Student: The target is ENHANCER OF AG-4 protein 2 (HUA2) from Arabidopsis thaliana: EAAISRDAFEGMLETLSRTRESIGRATRLAIDCAKYGLASEVVELLIRKLESESHFHRKVDLFFLVDSITQHSHSQKGIAGASYVPTVQAALPRLLGAAAPPGTGASDNRRKCLKVLKLWLERKVFPESLLRRYIDDIRASG

The starting antibody Fv, numbered sequentially along each chain, is: VH: QVQLVESGGGLVKPGGSLRLSCAASGFTFSDYYMSWIRQAPGKGLEWVSYISSSGWTIYYADSVKGRFTISRDNAKSSLYLQMNSLRAEDTAVYYCARESLTDEYNPWSGYFDYWGQGTLVTVSS VL: DIQMTQSPSSLSASVGDRVTITCQASQDISNYLNWYQQKPGKAPKLLIYDASNLKTGVPSRFSGSGSGTDFTFTISGLQPEDIATYYCQQYDNLPLTFGGGTKVEIK

Folding the sequences together gives this model.
Amino acid sequence: EAAISRDAFEGMLETLSRTRESIGRATRLAIDCAKYGLASEVVELLIRKLESESHFHRKVDLFFLVDSITQHSHSQKGIAGASYVPTVQAALPRLLGAAAPPGTGASDNRRKCLKVLKLWLERKVFPESLLRRYIDDIRASG
Amino acid sequence: QVQLVESGGGLVKPGGSLRLSCAASGFTFSDYYMSWIRQAPGKGLEWVSYISSSGWTIYYADSVKGRFTISRDNAKSSLYLQMNSLRAEDTAVYYCARESLTDEYNPWSGYFDYWGQGTLVTVSS
Amino acid sequence: DIQMTQSPSSLSASVGDRVTITCQASQDISNYLNWYQQKPGKAPKLLIYDASNLKTGVPSRFSGSGSGTDFTFTISGLQPEDIATYYCQQYDNLPLTFGGGTKVEIK
């Protein structure tokens, strides 16, 4: 059951696209994985996928999936699927480092990740002081 | 058919108040982010305010912040704009606009695919 | 605030002409730019989203291009029903901002 859910999520990531349908399916599957206590494993898989991804547009697709999972989990506070908020919070340095690296090739990545962080700040998804530090860090690296 | 019908416009003196309503039909209102956008006579478009589908996230243009309050009632499929401390420069046609749900995933949104016909607010002594 | 500069502010053209309108953002907005048409006395109507994507049901004579700071809107064969004011609009950052508009008339 748990291994089947994890494998299904991993397979979904191979065909992930930036469509609402694709990200929605992957999000639902990630929430199902959390019901089996696998939120940390899903987030680690996302980190590894981001770190190994060579195409900047694919890094954006993956980070937008992180956003979808996080916001879905935030709206469902106190539910088993809601475990992603603290897990993603702990992983933000690695997620952002991979999705929004410094350098001229990733300027669009940094911009899109910055917009997501500003949105999380406005929607109070994570502590304000934490988000402001990451926002400042990304601005300084570009 | 998607319909947005604004009401509540009229003539009001500076410093007065007015409440605009927008009645939505033909779609699941509670799924959509909504905005108020205004157009002064003979001028261009100015975004005024934005409210998320749940009503949790709200933003205002600086020109109206502290004076205008956007709200929604999802059970009544209705959007509202309470306008206080009105000024002459608030004179405009006020449009209710629905944010599009596109095929592309976008954590933020900013397309307005359906607009009402507008309601005129005139602020004059 | 991101300033959106449209040019020209107005133009006149003949039926069948190719019409080009430009929009310049005060900073890089990637492709987060939309184009609206507003006919006299009517509400605006979305034509193009994300710089180049034609909304379903919009005639193929309308097109858009660009990214970053410079964007172009084109009508490939102007029709009488295209008399309108056209607005660009960015959604890269709040506040959402519109260009000043381009009024298109028939000669």
């Amino acid at each position: 059951e748990a291994a089947i859910s994890r494998d299904a999520f991993e397979g979904m990531l191979e065909t992930l696209s930036r469509t609402r349908e694709s990200i929605g399916r992957a999000t639902r599957l990630a929430i199902d994985c959390a019901k089996y206590g696998l939120a940390s494993e899903v987030v680690e898989l996302l980190i590894r996928k981001l770190e190994s991804e060579s195409h900047f547009h694919r890094k954006v697709d993956l980070f937008f999936l992180v956003d979808s999972i996080t916001q879905h989990s935030h709206s469902q506070k106190g539910i088993a699927g809601a475990s992603y908020v603290p897990t993603v919070q702990a992983a933000l340095p690695r997620l952002l480092g991979a999705a929004a690296p410094p350098g001229t090739g990733a300027s669009d990545n940094r911009r899109k990740c910055l917009k997501v962080l500003k949105l999380w700040l406005e929607r109070k998804v994570f502590p304000e002081s934490l988000l402001r530090r990451y926002i400042d860090d990304i601005r300084a690296s570009g | 058919q998607v319909q947005l019908v604004e009401s509540g416009g009229g003539l009001v003196k500076p410093g007065g108040s007015l409440r605009l309503s927008c009645a939505a039909s033909g779609f699941t209102f509670s799924d959509y982010y909504m905005s108020w956008i205004r157009q002064a006579p003979g001028k261009g478009l100015e975004w005024v305010s934005y409210i998320s589908s749940s009503g949790w996230t709200i933003y205002y243009a600086d020109s109206v912040k502290g004076r205008f309050t956007i709200s929604r009632d999802n059970a009544k499929s209705s959007l509202y704009l309470q306008m206080n401390s009105l000024r002459a420069e608030d004179t405009a046609v006020y449009y209710c606009a629905r944010e599009s749900l596109t095929d592309e995933y976008n954590p933020w949104s900013g397309y307005f695919d359906y607009w009402g016909q507008g309601t005129l607010v005139t602020v004059s002594s | 605030d991101i300033q959106m500069t449209q040019s020209p502010s107005s133009l006149s053209a003949s039926v069948g002409d190719r019409v080009t309108i430009t929009c310049q953002a005060s900073q890089d907005i990637s492709n987060y730019l939309n184009w609206y048409q507003q006919k006299p006395g009517k509400a605006p109507k979305l034509l193009i989203y994300d710089a180049s994507n034609l909304k379903t049901g919009v005639p193929s004579r309308f097109s858009g291009s660009g990214s970053g700071t410079d964007f172009t809107f084109t009508i490939s064969g102007l029709q009488p029903e295209d008399i309108a004011t056209y607005y660009c609009q960015q959604y890269d950052n709040l506040p959402l901002t519109f260009g000043g508009g381009t009024k298109v008339e028939i000669k």

Tutor: All structures and binding changes here are computed predictions, not laboratory measurements.

Student: What happens in the first trial, heavy-chain W56->S + light-chain Y32->F?

Tutor: The starting antibody has no reliable placement on the target, so neither old residue has assignable contacts. Predicted binding is unchanged and remains poor. The variant finds no clear site either.

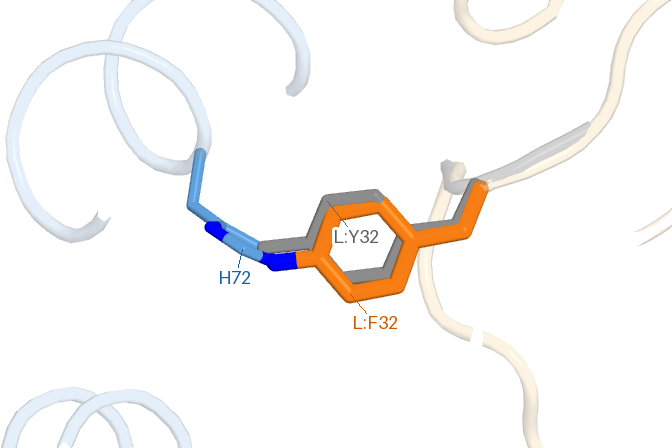
Light-chain Y32->F is shown with the old side chain in gray, the new one in orange and target H72 in blue. The close-ups each come from a single predicted structure, whose polar contacts are dashed; the text counts only contacts that most of the models share.

Student: And heavy-chain D31->S + W56->S + T57->D?

Tutor: Again the old residues have no definite partners. The modelled interaction is just as poor, with the placement still uncertain, so the start remains the working design.

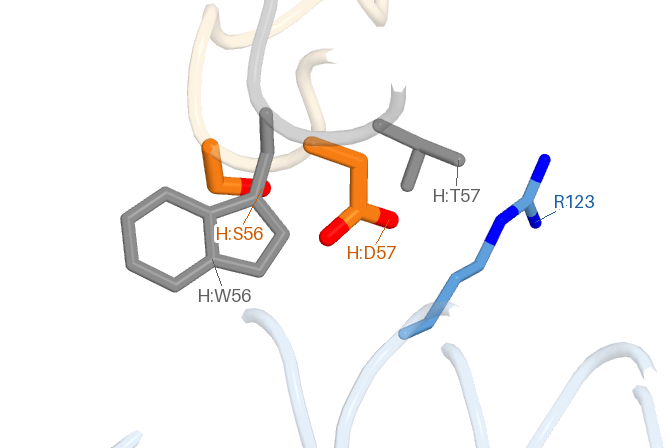
Heavy-chain T57->D + W56->S is shown with target R123.

Student: What about heavy-chain T57->Y alone?

Tutor: T57 has no dependable contacts. This swap is predicted to boost binding greatly, and it joins the working design. The tyrosine hydrogen-bonds to target H74 and lies against H74 and R123. An aromatic ring with a polar tip probably anchors the antibody where threonine is too short.

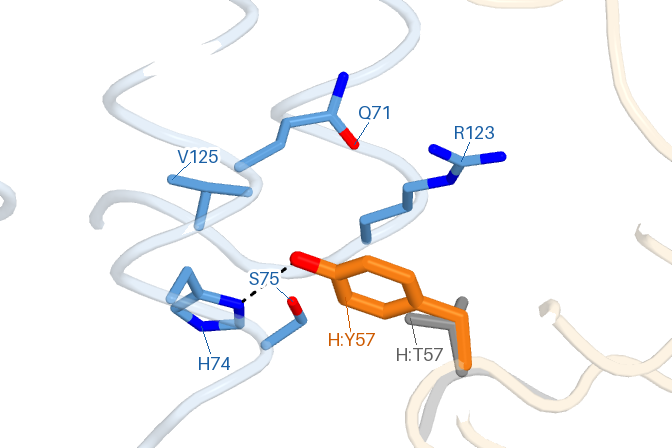
Heavy-chain T57->Y appears with target Q71, H74, S75, R123 and V125.

Student: How does heavy-chain W56->S + Y57->T + N106->S compare?

Tutor: W56 rests on target S75 and K77, Y57 holds target H74 and R123, and N106 has no consistent partner. Predicted binding is far weaker. The antibody loses its defined placement, plausibly because the tyrosine is gone.

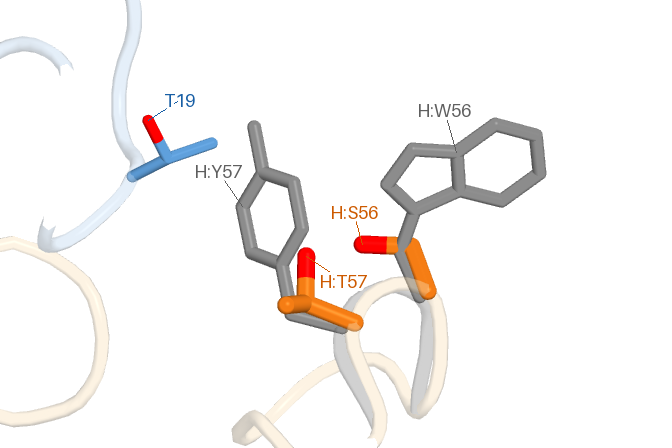
Heavy-chain Y57->T + W56->S is shown with target T19.

Student: And heavy-chain W56->S + Y57->T + light-chain S30->Y?

Tutor: The heavy-chain pair starts with those same contacts, while light-chain S30 lies against target R111. The variant underperforms badly in silico. With no trustworthy placement, the new tyrosine cannot be judged separately.

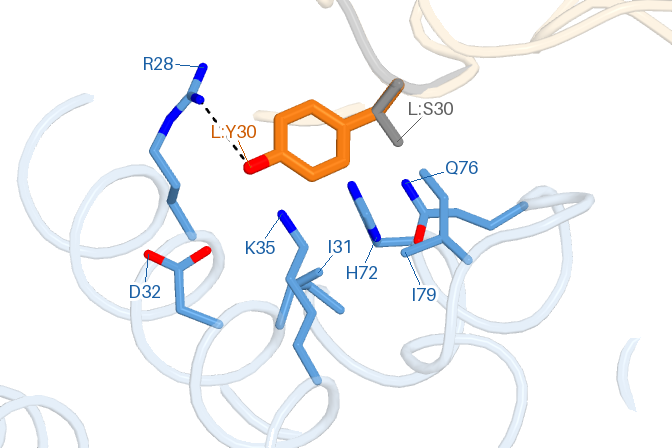
Light-chain S30->Y appears with target residues including R28, K35, H72 and Q76.

Student: What about heavy-chain W56->S + Y57->T + light-chain L96->W?

Tutor: Unlike the heavy-chain pair, light-chain L96 makes no lasting target contact. Predicted binding is sharply reduced. Once more, removing heavy-chain W56 and Y57 leaves no clear site, and the working design keeps both.

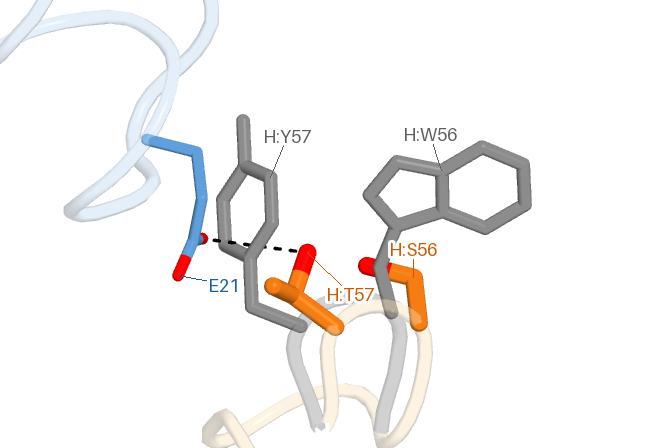
Heavy-chain Y57->T + W56->S is shown with target E21.

Student: Next is heavy-chain S54->Y + Y59->K + light-chain D92->F.

Tutor: Heavy-chain S54 has no regular partner, but Y59 packs against target E122 and R123 and hydrogen-bonds to their backbone. Light-chain D92 forms a salt bridge with target K118. The modelled interaction gets much weaker.

Heavy-chain Y54 finds no partner, and K59 only grazes target E122. Light-chain F92 touches target K118 and bonds to it through its own backbone, but cannot pair with its charge. Losing the ring at 59 or the acid at 92 could be responsible.

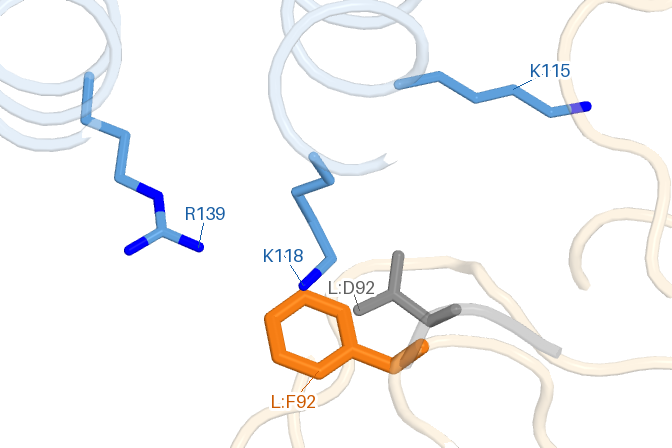
Light-chain D92->F appears with target K115, K118 and R139.

Student: What of heavy-chain W56->E + D103->R + light-chain S30->D + N93->Y + L94->R?

Tutor: Heavy-chain W56 covers target S75 and K77, and D103 bonds backbone to backbone with target R20. Light-chain S30 meets target R111, N93 brushes target K118, and L94 rests on target E122. Predicted binding is improved, and all five swaps are kept.

Light-chain D30 and R94 form salt bridges with target K112 and E122 respectively, though each also nears a like charge, and Y93 packs against target K118. Heavy-chain R103 retains the backbone bond, while E56 only skims target S75. Better charge pairing may explain the gain, but no swap is isolated.

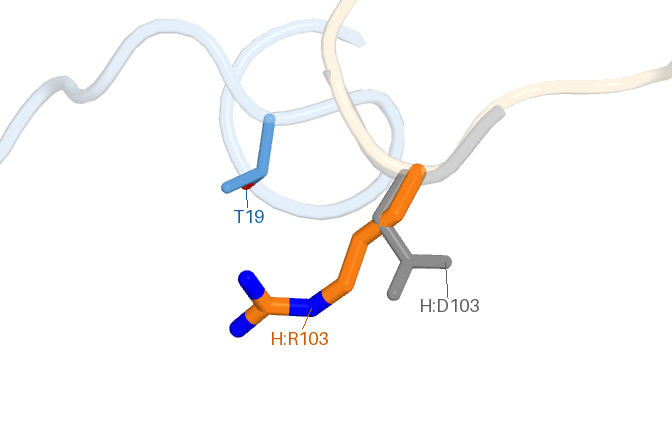
Heavy-chain D103->R is shown with target T19.

Student: How does heavy-chain Y33->E + T102->E + E104->Y fare?

Tutor: Y33 packs against and hydrogen-bonds to target R123, the T102 backbone bonds to target R20, and E104 pairs with the charge of target R18. Predicted binding is probably weaker, so the working design stands. E33 loses steady contact, E102 hardly reaches target R20, and Y104 lies on target R18 and T19 without a salt bridge. Adding acids near arginines seems not to be enough.

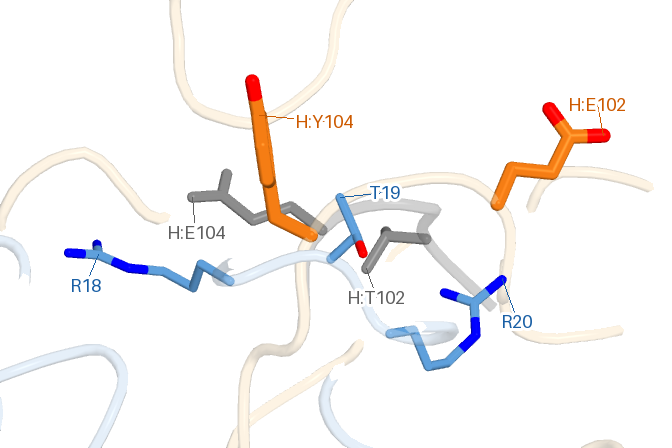
Heavy-chain E104->Y + T102->E appears with target R18, T19 and R20.

Student: And heavy-chain E56->S by itself?

Tutor: E56 makes only glancing contact with target S75. Predicted binding is essentially unchanged, so E56 stays. Serine sits more snugly on target S75, and the result suggests that the negative charge contributes little here.

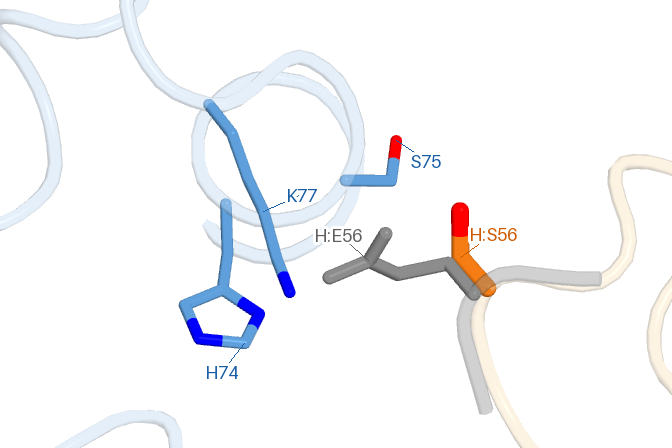
Heavy-chain E56->S is shown with target H74, S75 and K77.

Student: What comes of heavy-chain S35->H + light-chain D30->Y + Y93->D?

Tutor: Heavy-chain S35 has no stable target contact. Light-chain D30 touches target R111 and bridges to K112 but sits near the target's acidic D108, while Y93 leans on target K118. This variant outperforms the working design in silico and replaces it.

Light-chain Y30 hydrogen-bonds to target D108 and still meets R111. Light-chain D93 just brushes target K115, which gains a bond from the light-chain D92 backbone. Heavy-chain H35 has no steady partner. The new hydrogen bonds may help, but the credit cannot be divided.

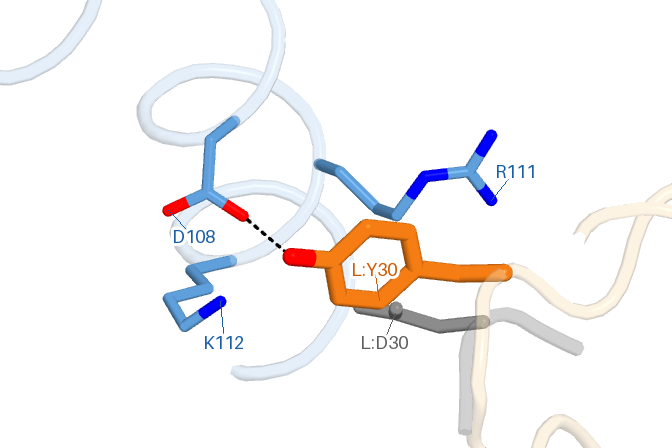
Light-chain D30->Y appears with target D108, R111 and K112.

Student: Then heavy-chain E56->S + T102->V + light-chain Y30->D?

Tutor: Heavy-chain E56 and T102 lightly touch target S75 and R20 respectively, and light-chain Y30 engages target D108 and R111. The modelled interaction holds about level, so nothing is adopted. Heavy-chain S56 bonds to the target's S75 backbone, and the V102 backbone bonds to target R20. Light-chain D30 trades the bond to target D108 for a salt bridge with R111, perhaps an even exchange.

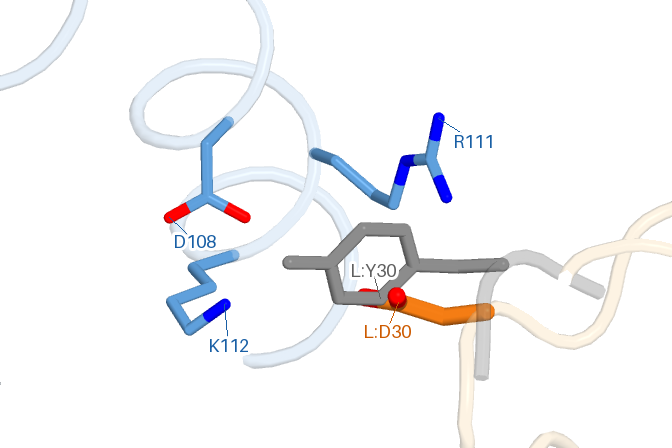
Light-chain Y30->D is shown with target D108, R111 and K112.

Student: What about heavy-chain S109->A + light-chain Y30->E?

Tutor: Heavy-chain S109 lacks a persistent contact, and light-chain Y30 still engages target D108 and R111. Predicted binding is stronger, and both swaps carry forward.

Heavy-chain A109 has no steady partner either, while light-chain E30 rests on target R111, near the like charge of D108. These contacts do not explain the gain. It may be indirect, since light-chain D93 now forms a salt bridge with target K118.

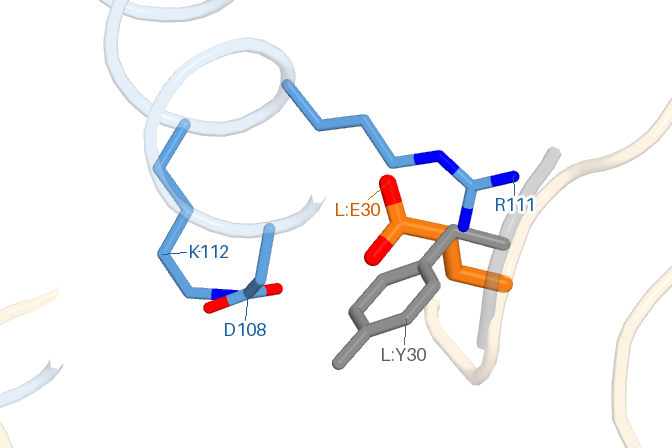
Light-chain Y30->E appears with target D108, R111 and K112.

Student: And heavy-chain E56->S + light-chain E30->Y?

Tutor: The two glutamates lie against target S75 and R111 respectively. The variant performs about equally in silico, so both remain. The replacements keep those contacts, with serine adding a bond to the target's S75 backbone. This hints that light-chain position 30 need not be acidic.

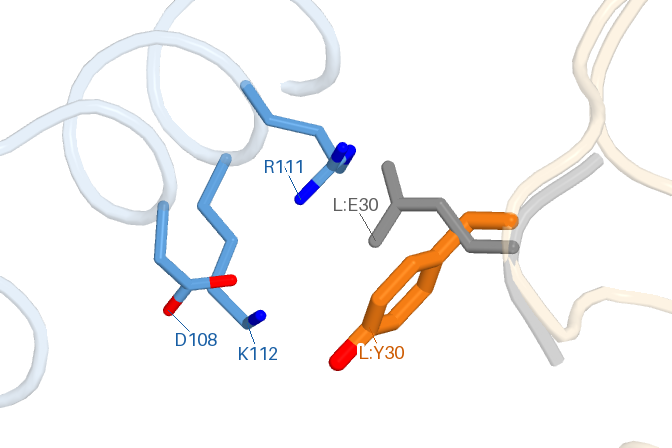
Light-chain E30->Y is shown with target D108, R111 and K112.

Student: What does heavy-chain Y57->W do?

Tutor: Y57 hydrogen-bonds to target H74 and nestles against H74, S75 and R123. The swap is predicted to diminish binding greatly. Tryptophan still touches target H74 and R123 but loses the hydrogen bond. Heavy-chain Y33 and Y50 also lose their respective bonds to target R123 and E122, so the bulkier ring may unsettle the whole cluster.

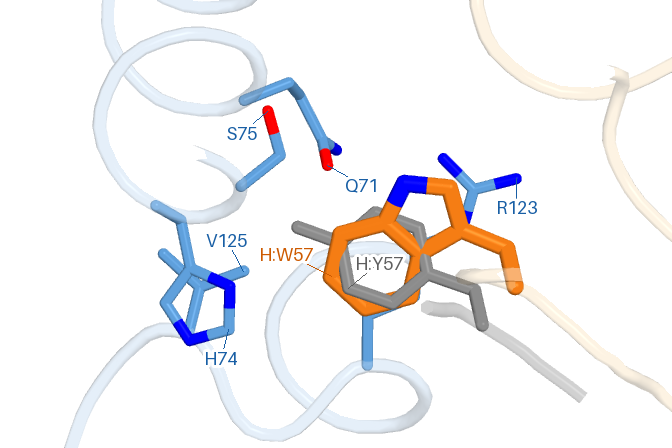
Heavy-chain Y57->W appears with target Q71, H74, S75, R123 and V125.

Student: And heavy-chain Y57->Q?

Tutor: The tyrosine starts with the same hold on target H74, S75 and R123. Predicted binding is much weaker. Glutamine touches only target R123, and the same neighboring bonds disappear. Apparently neither a polar group nor a ring alone matches tyrosine's fit.

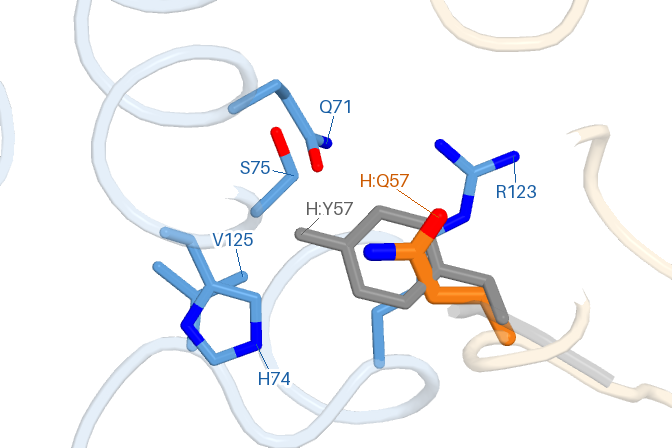
Heavy-chain Y57->Q is shown with target Q71, H74, S75, R123 and V125.

Student: How about heavy-chain D31->E + E56->S + S100->T?

Tutor: Of these, only E56 consistently meets the target, at S75. Predicted binding is about the same, leaving the working design in place. E31 and T100 find no regular partners, and the bond from S56 to the target's S75 backbone brings no evident benefit.

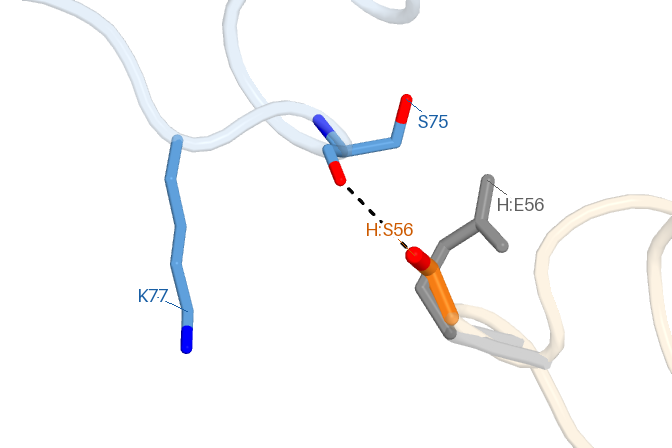
Heavy-chain E56->S appears with target S75 and K77.

Student: And heavy-chain D31->Y + E56->S?

Tutor: D31 again has no firm contact, and E56 rests on target S75. The modelled interaction hardly shifts, and neither swap is kept. S56 bonds to the target backbone as before, while Y31 stays unengaged, which probably explains the tolerance at that position.

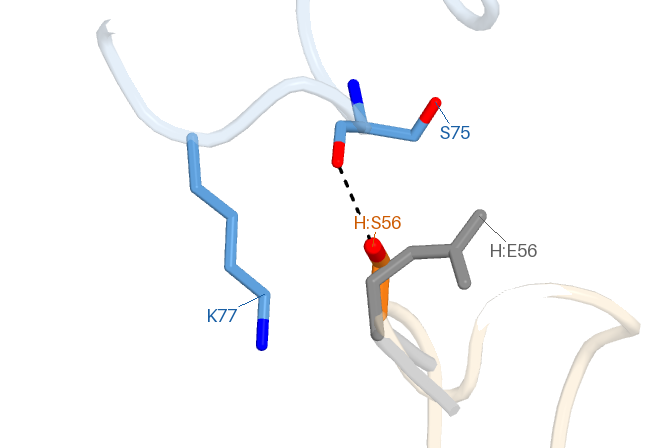
Heavy-chain E56->S is shown with target S75 and K77.

Student: Which design is best overall?

Tutor: The one carrying heavy-chain S35->H + W56->E + T57->Y + D103->R + S109->A and light-chain S30->E + N93->D + L94->R. It has a confidently modelled interface and far stronger predicted binding than the start.

Its sequence is: VH: QVQLVESGGGLVKPGGSLRLSCAASGFTFSDYYMHWIRQAPGKGLEWVSYISSSGEYIYYADSVKGRFTISRDNAKSSLYLQMNSLRAEDTAVYYCARESLTREYNPWAGYFDYWGQGTLVTVSS VL: DIQMTQSPSSLSASVGDRVTITCQASQDIENYLNWYQQKPGKAPKLLIYDASNLKTGVPSRFSGSGSGTDFTFTISGLQPEDIATYYCQQYDDRPLTFGGGTKVEIK

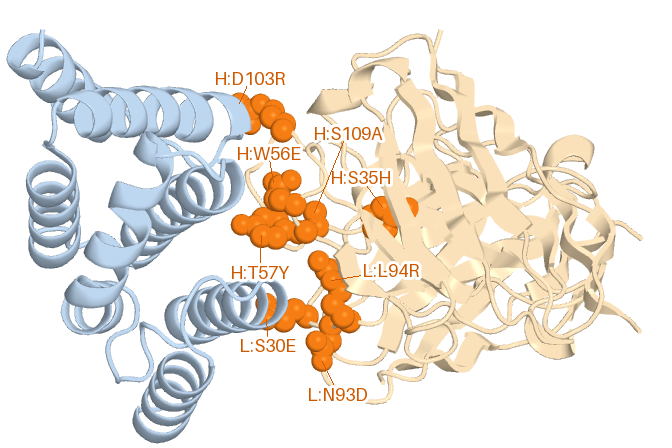
The final complex shows the target in pale blue, the binder in pale orange and side chains that differ from the start as orange spheres.

Student: So what does this target want from a binder?

Tutor: Above all, the predictions favor tyrosine at heavy-chain 57, against target H74, S75 and R123, with heavy-chain Y33, Y50 and Y59 gathered around target E122 and R123.

In the heavy-chain CDR3 loop, they favor backbone bonds to target R18 and R20, and probably an acid at 104. Heavy-chain Y105, P107 and W108 cover a patch including target I23, F64 and L119, although no swap tests them.

In the light chain, the favored pattern is complementary charge: D28, D92 and D93 pair with target R111, K115 and K118, and R94 pairs with target E122. Their individual contributions remain unresolved.

Heavy-chain 31 and 56 and light-chain 30 accept several side chains. The predictions argue against tryptophan, glutamine or threonine at heavy-chain 57 and, less directly, against combinations that strip out the neighboring tyrosines or light-chain D92.